# A nanobody on the strands of HlyU

The surface this nanobody covers is a set of β-strands and adjoining loops on the transcriptional activator HlyU from Polymorphum gilvum. It mixes charged side chains with hydrophobic ones, and all three of the binder's CDR loops reach it.

Target sequence: MGKIFGSLFKGDTKGDREPETVEVEYNGYRIVAAPRQANGQWQVAGRIVLETEGTLRQHEFVRADHLSSREDAADFTVRKAKLMIDQQGERIFG

Starting nanobody: QVQLQESGGGLVQPGGSLRLSCAASGSIRFILLTGWYRQTPGNQRELVATISFTGKKTYADSLKGRFTISRENAENTVYLQMNSLKPEDTAIYYCKYYILLRGGLTNEYWGQGTQVTVSS

The two are predicted to dock like this:
């Protein structure tokens, strides 16, 4: 099979077409689910944000889990982030 | 792209008041934190006040009671009301926005600064 570029006018313009994130507020944290597209699937990835005394603290995570749809990957990401918050609280940030 | 526009600085007598504003424009998905910092020559920028995405406000201890941070969500604008100004409040005041971008990335943006001078 030849290169996709040679046969397609419908370009995948990454820079301009970043998918919107799924964002949830949970127990004062903001969870940002940003699944990454890889090999026709969506890798579980996100960010947990908390403000403490005028400072933002952020934790990025990327998991090995891959799902077939972006929505499923985002939902999974949110569930994992909620578990991390429930289990670790602010210890997420080290 | 995000651009910040600061205004409201100037010359004021001791005991006077000023209100600084900082409007953010451009590709803004969500504002995580915004606030004000100030700097005198030869010194590091110091925190004045912040307001977070939950609405929580934080002030530098020495400024508590004299300065009030607020925001106008519909116009992505943050304000600093400065009352009972003293000569030691003379500084360049910078607004800062910490913004969530598309794709889940975050970035911080600084205003160009506005001079506040408190002098007789």
């Amino acid at each position: 099979m030849g290169k996709i570029f040679g046969s397609l006018f419908k370009g995948d313009t990454k820079g301009d077409r970043e998918p919107e994130t799924v964002e949830v507020e949970y127990n004062g944290y903001r969870i940002v689910a940003a699944p990454r597209q890889a090999n026709g699937q969506w890798q579980v990835a996100g960010r947990i944000v908390l403000e403490t005394e005028g400072t933002l603290r952020q934790h990025e995570f990327v998991r090995a889990d891959h799902l077939s749809s972006r929505e499923d990957a985002a939902d999974f990401t949110v569930r994992k982030a909620k578990l991390m918050i429930d289990q670790q609280g602010e210890r997420i940030f080290g | 792209q995000v651009q910040l526009q600061e205004s409201g600085g100037g010359l004021v007598q001791p005991g006077g008041s000023l209100r600084l504003s900082c409007a953010a424009s451009g590709s803004i998905r969500f504002i995580l934190l915004t606030g004000w910092y100030r700097q005198t020559p030869g010194n590091q920028r110091e925190l004045v006040a912040t307001i977070s995405f939950t609405g929580k406000k934080t002030y530098a201890d020495s400024l508590k009671g004299r300065f009030t941070i607020s925001r106008e969500n519909a116009e992505n604008t943050v304000y600093l009301q400065m009352n009972s100004l003293k000569p030691e409040d003379t500084a360049i005041y910078y607004c800062k926005y910490y913004i969530l971008l598309r794709g889940g990335l975050t970035n911080e943006y600084w205003g160009q600064g506005t001079q506040v001078t408190v002098s007789s």

Every structure and binding change here comes from a computational model, and none is measured. Residues are numbered sequentially along each chain, not by an antibody scheme. Each step mutates the running best, initially the starting nanobody.

## The binder's loops along the strands

Problem 1. Binder Leu105, in CDR3, grazes target Arg47. What is the call on L105D: keep, cut, or indifferent?

Solution. Cut; predicted binding worsens. The model finds no reliable pose. Aspartate might seem a partner for Arg47, but target Glu18 is also nearby and may repel it.

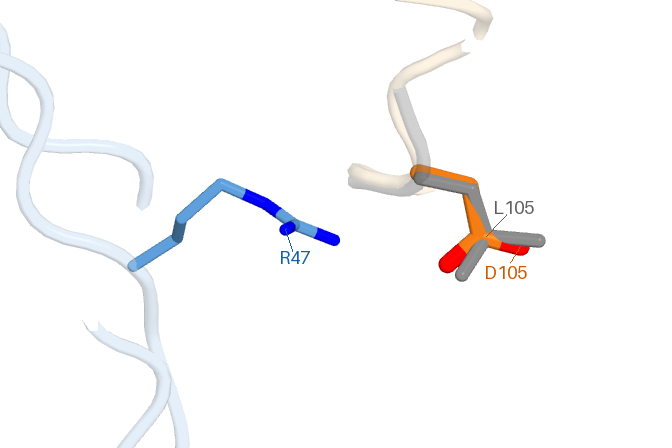
L105D near target Arg47, with the old side chain gray, the new one orange and target residues blue. Here and below, any dashes link polar atoms that lie close in one sampled model; only those that persist from model to model count as bonds in the text.

Problem 2. Binder Leu32, in CDR1, packs against target Leu56, while Thr54, in CDR2, brushes target Gly28. If the running best acquires L32P and T54V, which way would predicted binding move?

Solution. Sharply downward, with no convincing placement of the binder. Proline could distort CDR1 and forfeit a hydrophobic contact, but the two mutations cannot be judged separately.

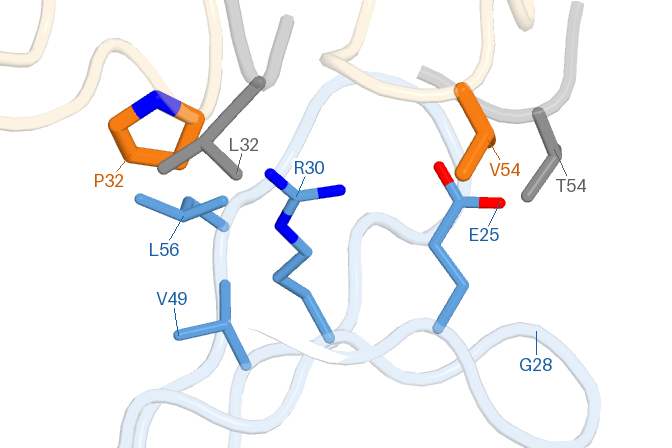
L32P and T54V with target Glu25, Gly28, Arg30, Val49 and Leu56.

Problem 3. Binder Thr106, in CDR3, lies against target Arg47 and Gln58 and hydrogen-bonds to the latter. Would T106A be predicted to bind better or worse than the running best?

Solution. Far worse, and its pose is uncertain. Alanine has neither the hydroxyl nor the branch, so it probably gives up both the hydrogen bond and some packing.

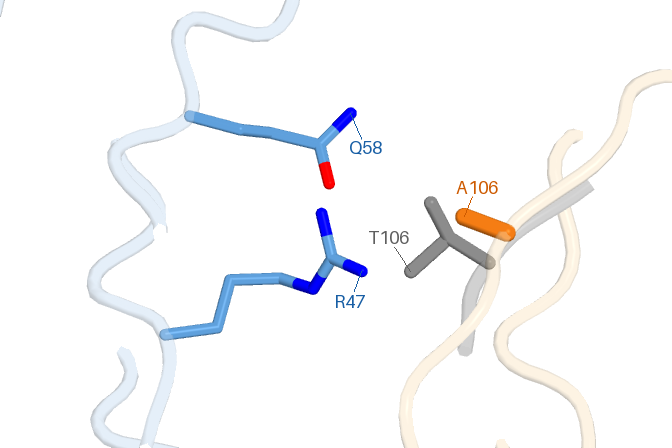
T106A with target Arg47 and Gln58.

Problem 4. Binder Thr50, in CDR2, rests on target Gly54. Judge the T50R variant: does predicted binding drop?

Solution. Yes, steeply, and the model cannot settle on a complex. Glycine lets the target's loop come close, likely leaving too little room for arginine despite the glutamates nearby.

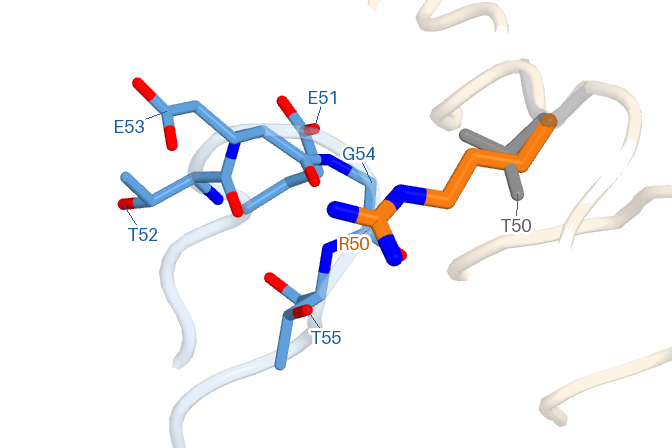
T50R laid onto the earlier design's pose, with target Glu51, Thr52, Glu53, Gly54 and Thr55.

## CDR3 and the region around target Glu18 and Thr21

Problem 5. Binder Leu105 still makes only glancing contact with target Arg47. Is L105R expected to enhance or reduce affinity?

Solution. It is expected to enhance it, and L105R enters the running best. Arg105 forms a salt bridge with target Glu18. Alongside the aspartate result, this suggests that Glu18 matters more than Arg47 in setting the preferred charge here.

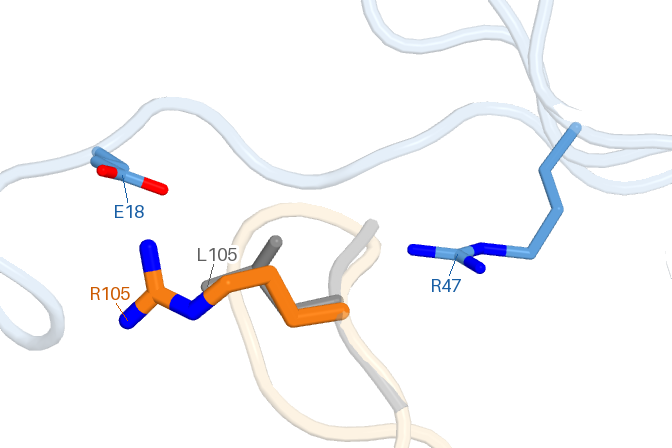
L105R with target Glu18 and Arg47.

Problem 6. Binder Arg105 now pairs with target Glu18. Would R105P be expected to bind less well than the running best?

Solution. Yes, the model predicts much weaker binding, and no dependable pose emerges. Proline cannot make the salt bridge, and its ring may also force CDR3 out of shape.

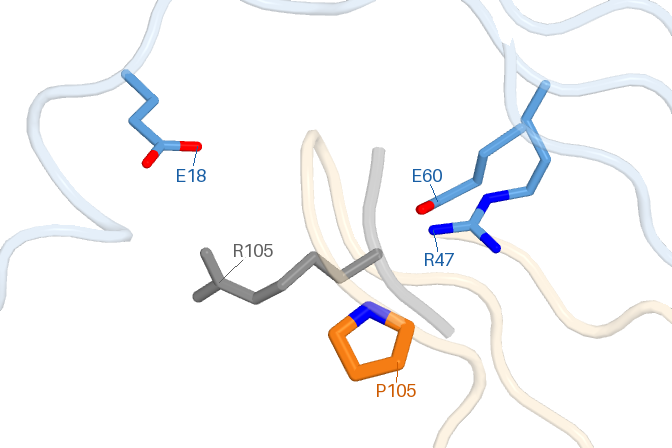
R105P laid onto the earlier design's pose, with target Glu18, Arg47 and Glu60.

Problem 7. Binder Arg29, in CDR1, forms a salt bridge with target Glu23 and hydrogen-bonds to the side chain and backbone of Thr21. Keep, cut, or indifferent on R29S?

Solution. Cut; predicted binding falls a long way, and the docking is unresolved. Serine is polar, but presumably lacks the reach and charge to hold this acidic edge.

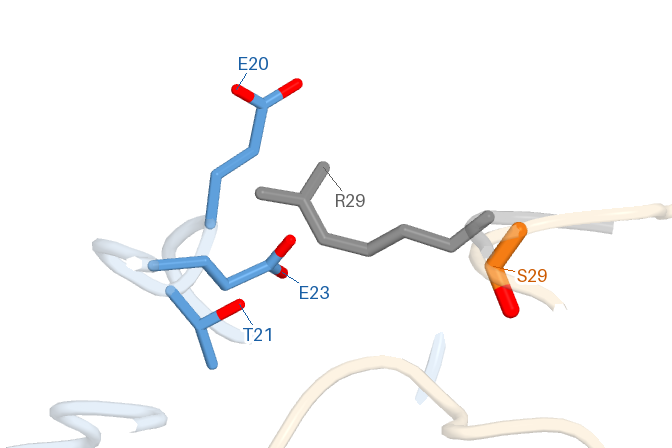
R29S laid onto the earlier design's pose, with target Glu20, Thr21 and Glu23.

Problem 8. In CDR3, binder Tyr98 packs against target Leu56, and Gly103 skims target Glu18, Pro19, Thr21 and Ala34. Where would Y98E with G103D move predicted binding?

Solution. Far downward, without a trustworthy pose. The pair removes a ring from Leu56 and adds negative charge against an already acidic surface. Either mutation, or both, could be responsible.

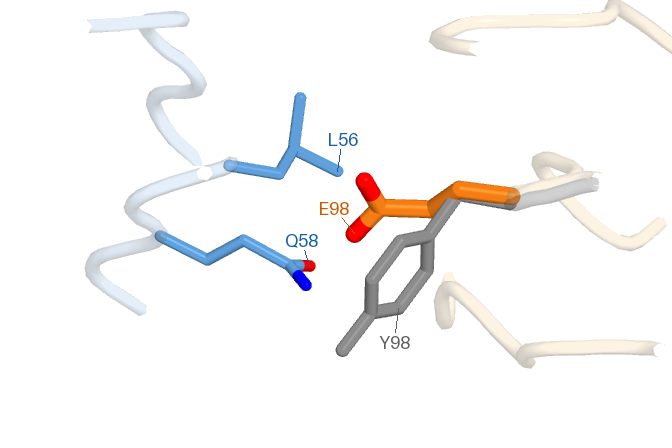
Y98E laid onto the earlier design's pose, with target Leu56 and Gln58.

Problem 9. Binder Gly104 hydrogen-bonds through its backbone to target Arg47. Would G104D be predicted to bind better or worse than the running best?

Solution. Much worse, and the model is unsure where the binder sits. The backbone bond may depend on a close approach or a conformation that glycine permits, which a charge complementary to Arg47 would not replace.

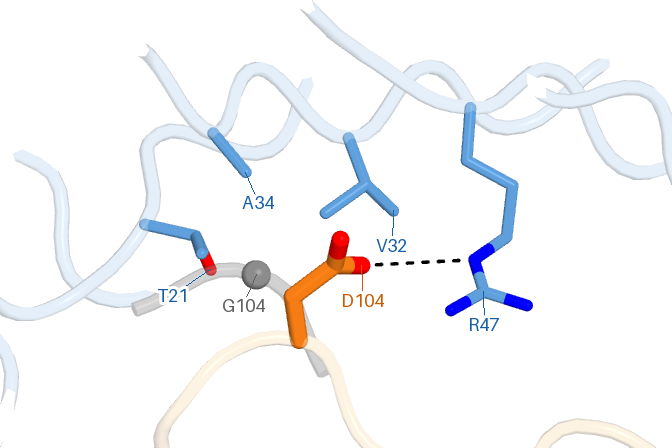
G104D with target Thr21, Val32, Ala34 and Arg47.

## CDR1 and CDR2 around target Leu56

Problem 10. Binder Leu33, in CDR1, leans on target Leu56. Does predicted binding drop with L33N?

Solution. Yes, heavily, and no firm pose is found. Asparagine is close to leucine in size, so the likely cost is a polar amide pressed against a hydrocarbon side chain.

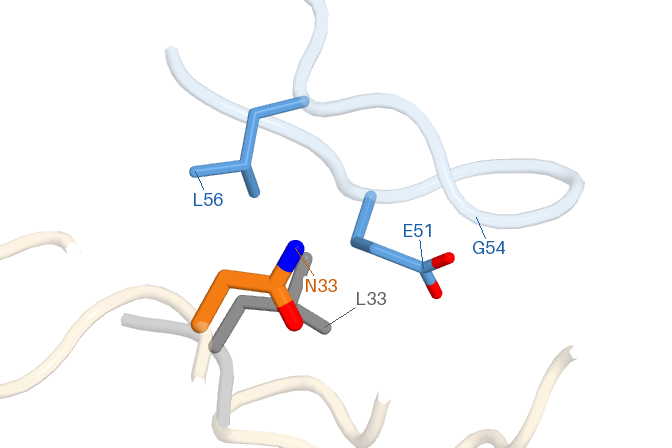
L33N with target Glu51, Gly54 and Leu56.

Problem 11. Binder Phe53, in CDR2, packs against target Glu25, Tyr29 and Arg30. Is F53W expected to be affinity-enhancing or affinity-reducing?

Solution. It is expected to be enhancing, and F53W is carried forward. Trp53 stays against Glu25 and Arg30, trades Tyr29 for target Val49, Leu50, Glu51 and Leu56, and hydrogen-bonds to Glu25. The indole probably fills this site more fully while supplying an NH that phenylalanine lacks. Farther away, binder Arg102 gains a hydrogen bond to the backbone of target Glu18, and the backbone of binder Gly103 also bonds to Glu18.

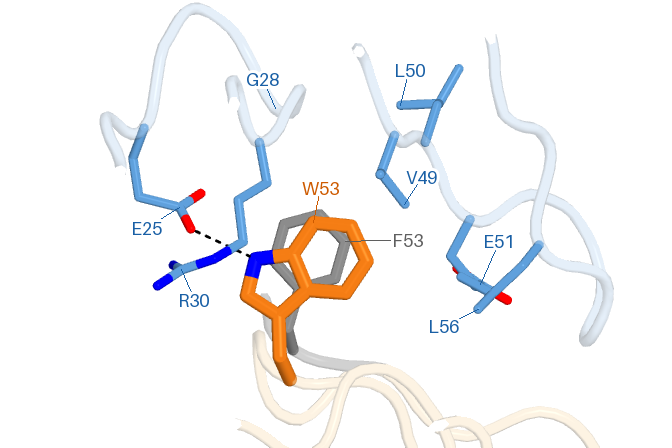
F53W with target Glu25, Gly28, Arg30, Val49, Leu50, Glu51 and Leu56.

Problem 12. Binder Arg29 holds target Thr21 and Glu23, and binder Thr50 sits against target Gly54. Would R29N with T50Y be expected to bind less well than the running best?

Solution. Yes, far weaker binding is predicted, with no credible docking. Losing arginine's charge and crowding Gly54 both echo earlier steps, though their shares cannot be separated here.

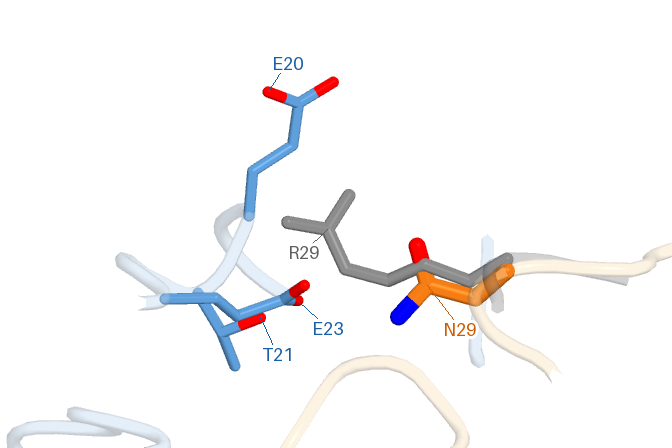
R29N laid onto the earlier design's pose, with target Glu20, Thr21 and Glu23.

Problem 13. Binder Leu32 packs against target Leu56. What is the call on L32Y: keep, cut, or indifferent?

Solution. Cut; predicted binding worsens greatly. Tyr32 keeps Leu56 and reaches target Arg30 and Val49, and binder Leu33 picks up target Thr55, but binder Arg102 loses its bond to the Glu18 backbone. The bulky ring may shift the whole binder, although the contacts do not account well for so large a loss.

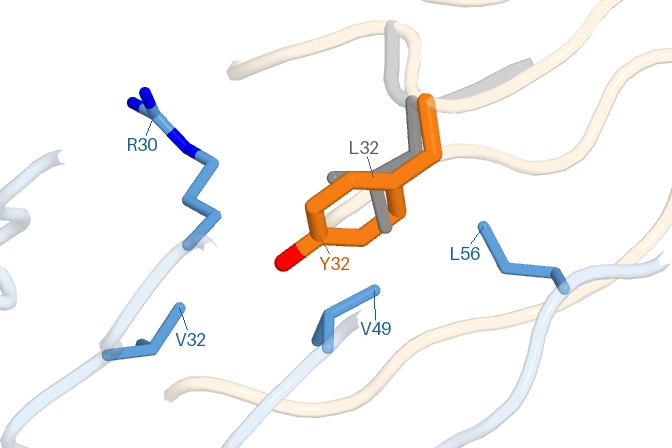
L32Y with target Arg30, Val32, Val49 and Leu56.

Problem 14. Binder Arg29 still engages target Thr21 and Glu23, and binder Leu32 meets target Leu56. In which direction would R29M with L32T move predicted binding?

Solution. Well downward, leaving the pose in doubt. Methionine is long but lacks arginine's charge and hydrogen-bond donors, while threonine offers less hydrophobic surface than leucine. Either change could explain the result.

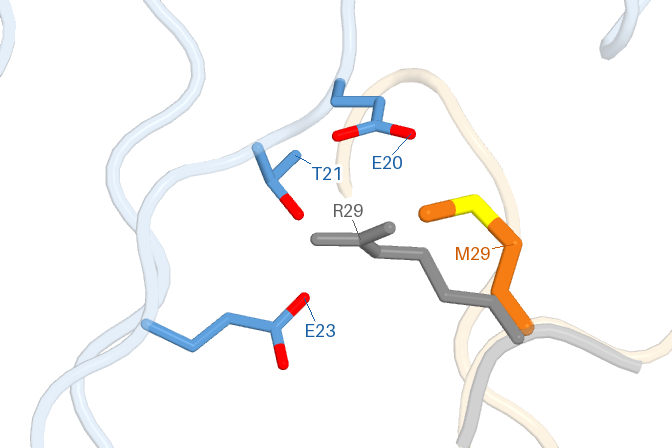
R29M laid onto the earlier design's pose, with target Glu20, Thr21 and Glu23.

## CDR2 and CDR3 at target Glu51, Gln58 and Glu18

Problem 15. Binder Ser52, in CDR2, packs against target Glu51. Would S52A be predicted to bind better or worse than the running best?

Solution. Better, so S52A joins the running best. Ala52 keeps the Glu51 contact, and binder Leu32 now also reaches target Val49. Serine shows no hydrogen bond to the target, so shedding its hydroxyl may lower the cost of burial and let the loops settle closer.

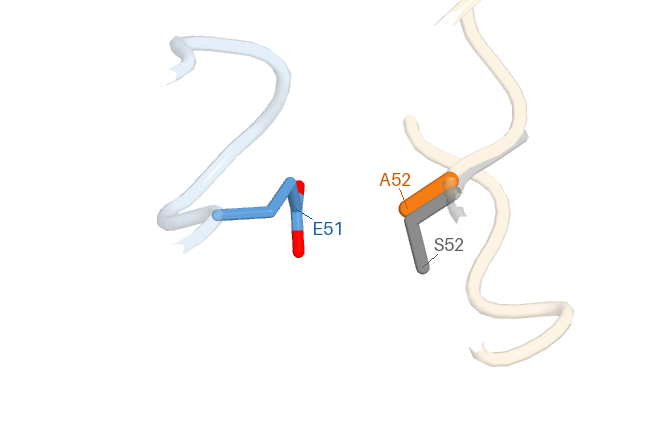
S52A with target Glu51.

Problem 16. Binder Lys56, in CDR2, lies along target Glu51 and forms a salt bridge with it. Does predicted binding drop with K56R?

Solution. No, it holds about steady, and the running best keeps lysine. Arg56 preserves the salt bridge and exchanges the packing for a hydrogen bond to the Glu51 backbone. The shared positive charge seems to be what counts.

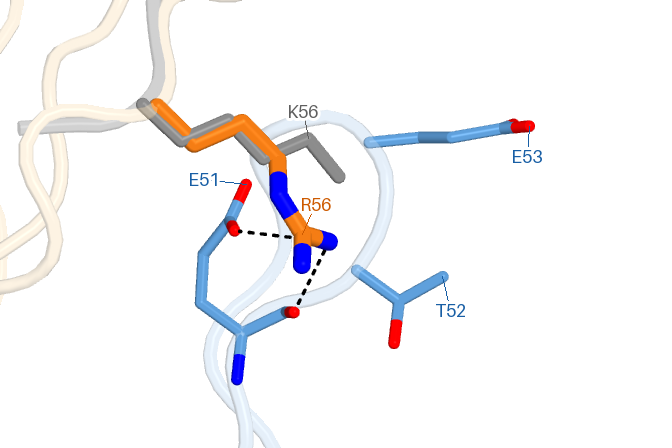
K56R with target Glu51, Thr52 and Glu53.

Problem 17. Binder Tyr98 packs against target Leu56, while its neighbor Ile99 has no consistent target contact. Is Y98H with I99V expected to enhance or reduce affinity?

Solution. The pair is expected to enhance it, and both mutations are kept. His98 retains Leu56 and hydrogen-bonds to target Gln58, a bond Tyr98 makes in the starting design but has since lost. Val99 still makes no lasting contact. The smaller polar ring may suit this spot, but valine could also help by adjusting the loop, so neither earns the credit alone.

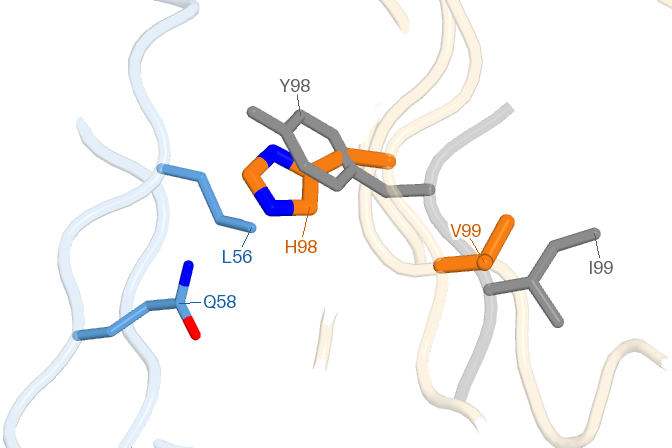
Y98H and I99V with target Leu56 and Gln58.

Problem 18. Binder Leu32 packs against target Val49 and Leu56, and binder Gly103 lightly touches target Glu18, Pro19, Thr21 and Ala34. Would L32I with G103R be expected to bind less well than the running best?

Solution. Yes, weaker binding is predicted, and neither mutation is kept. Arg103 packs against Glu18 and forms a salt bridge with it, but Ile32 loses Val49. Binder Arg29 also loses its bond to the Thr21 backbone, and binder Trp53 leaves Leu56. The new salt bridge apparently fails to offset a looser fit, which either mutation could cause.

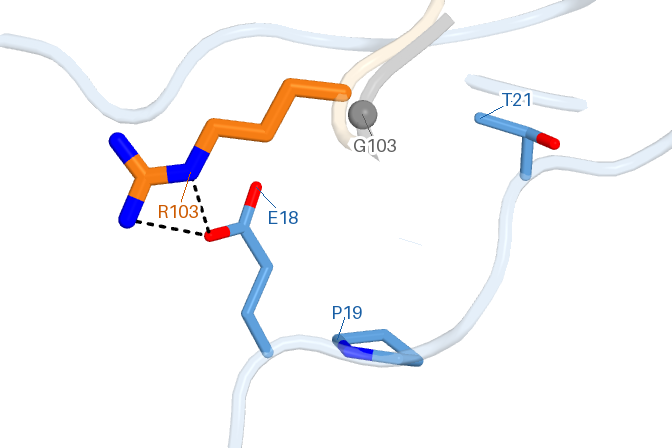
G103R with target Glu18, Pro19 and Thr21.

## What this target wants from a binder

The best design overall carries S52A, F53W, Y98H, I99V and L105R. It is predicted to bind far better than the starting nanobody, and its interface is modelled with confidence.

Final nanobody: QVQLQESGGGLVQPGGSLRLSCAASGSIRFILLTGWYRQTPGNQRELVATIAWTGKKTYADSLKGRFTISRENAENTVYLQMNSLKPEDTAIYYCKYHVLLRGGRTNEYWGQGTQVTVSS

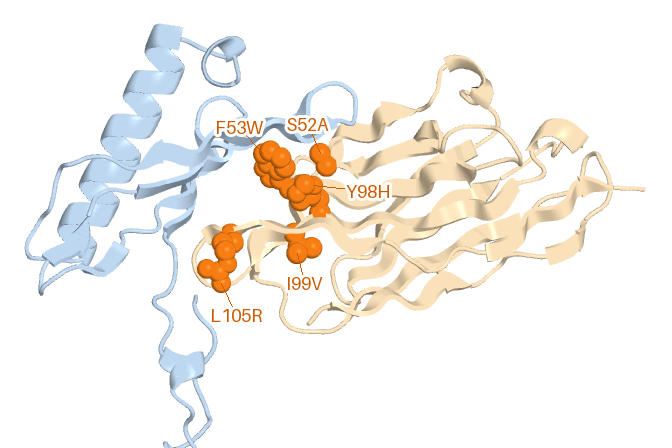
The whole final complex, with the target pale blue, the binder pale orange and side chains that differ from the start as orange spheres.

The predictions favor a closely fitted hydrophobic center on target Val49 and Leu56. Binder Leu32 and Leu33 pack there, and Trp53 extends across it while hydrogen-bonding to target Glu25. Small side chains suit the neighboring binder positions: alanine at 52 against target Glu51, and threonine at 50 against target Gly54.

Around that center, the predictions favor positive charges placed at particular glutamates: binder Arg29 at target Glu23, Arg105 at Glu18, and lysine or arginine at 56 for Glu51. Target Gln58 takes hydrogen bonds from binder Thr106 and His98, the latter tested only together with Val99. Binder Gly104 is best left in place to present its backbone to target Arg47.

They disfavor acidic residues at binder positions 104 and 105, proline at 105, a polar residue at 33, bulk at 32 or 50, and shortening Arg29 or Thr106. An added contact is favored only when the rest of the interface stays seated.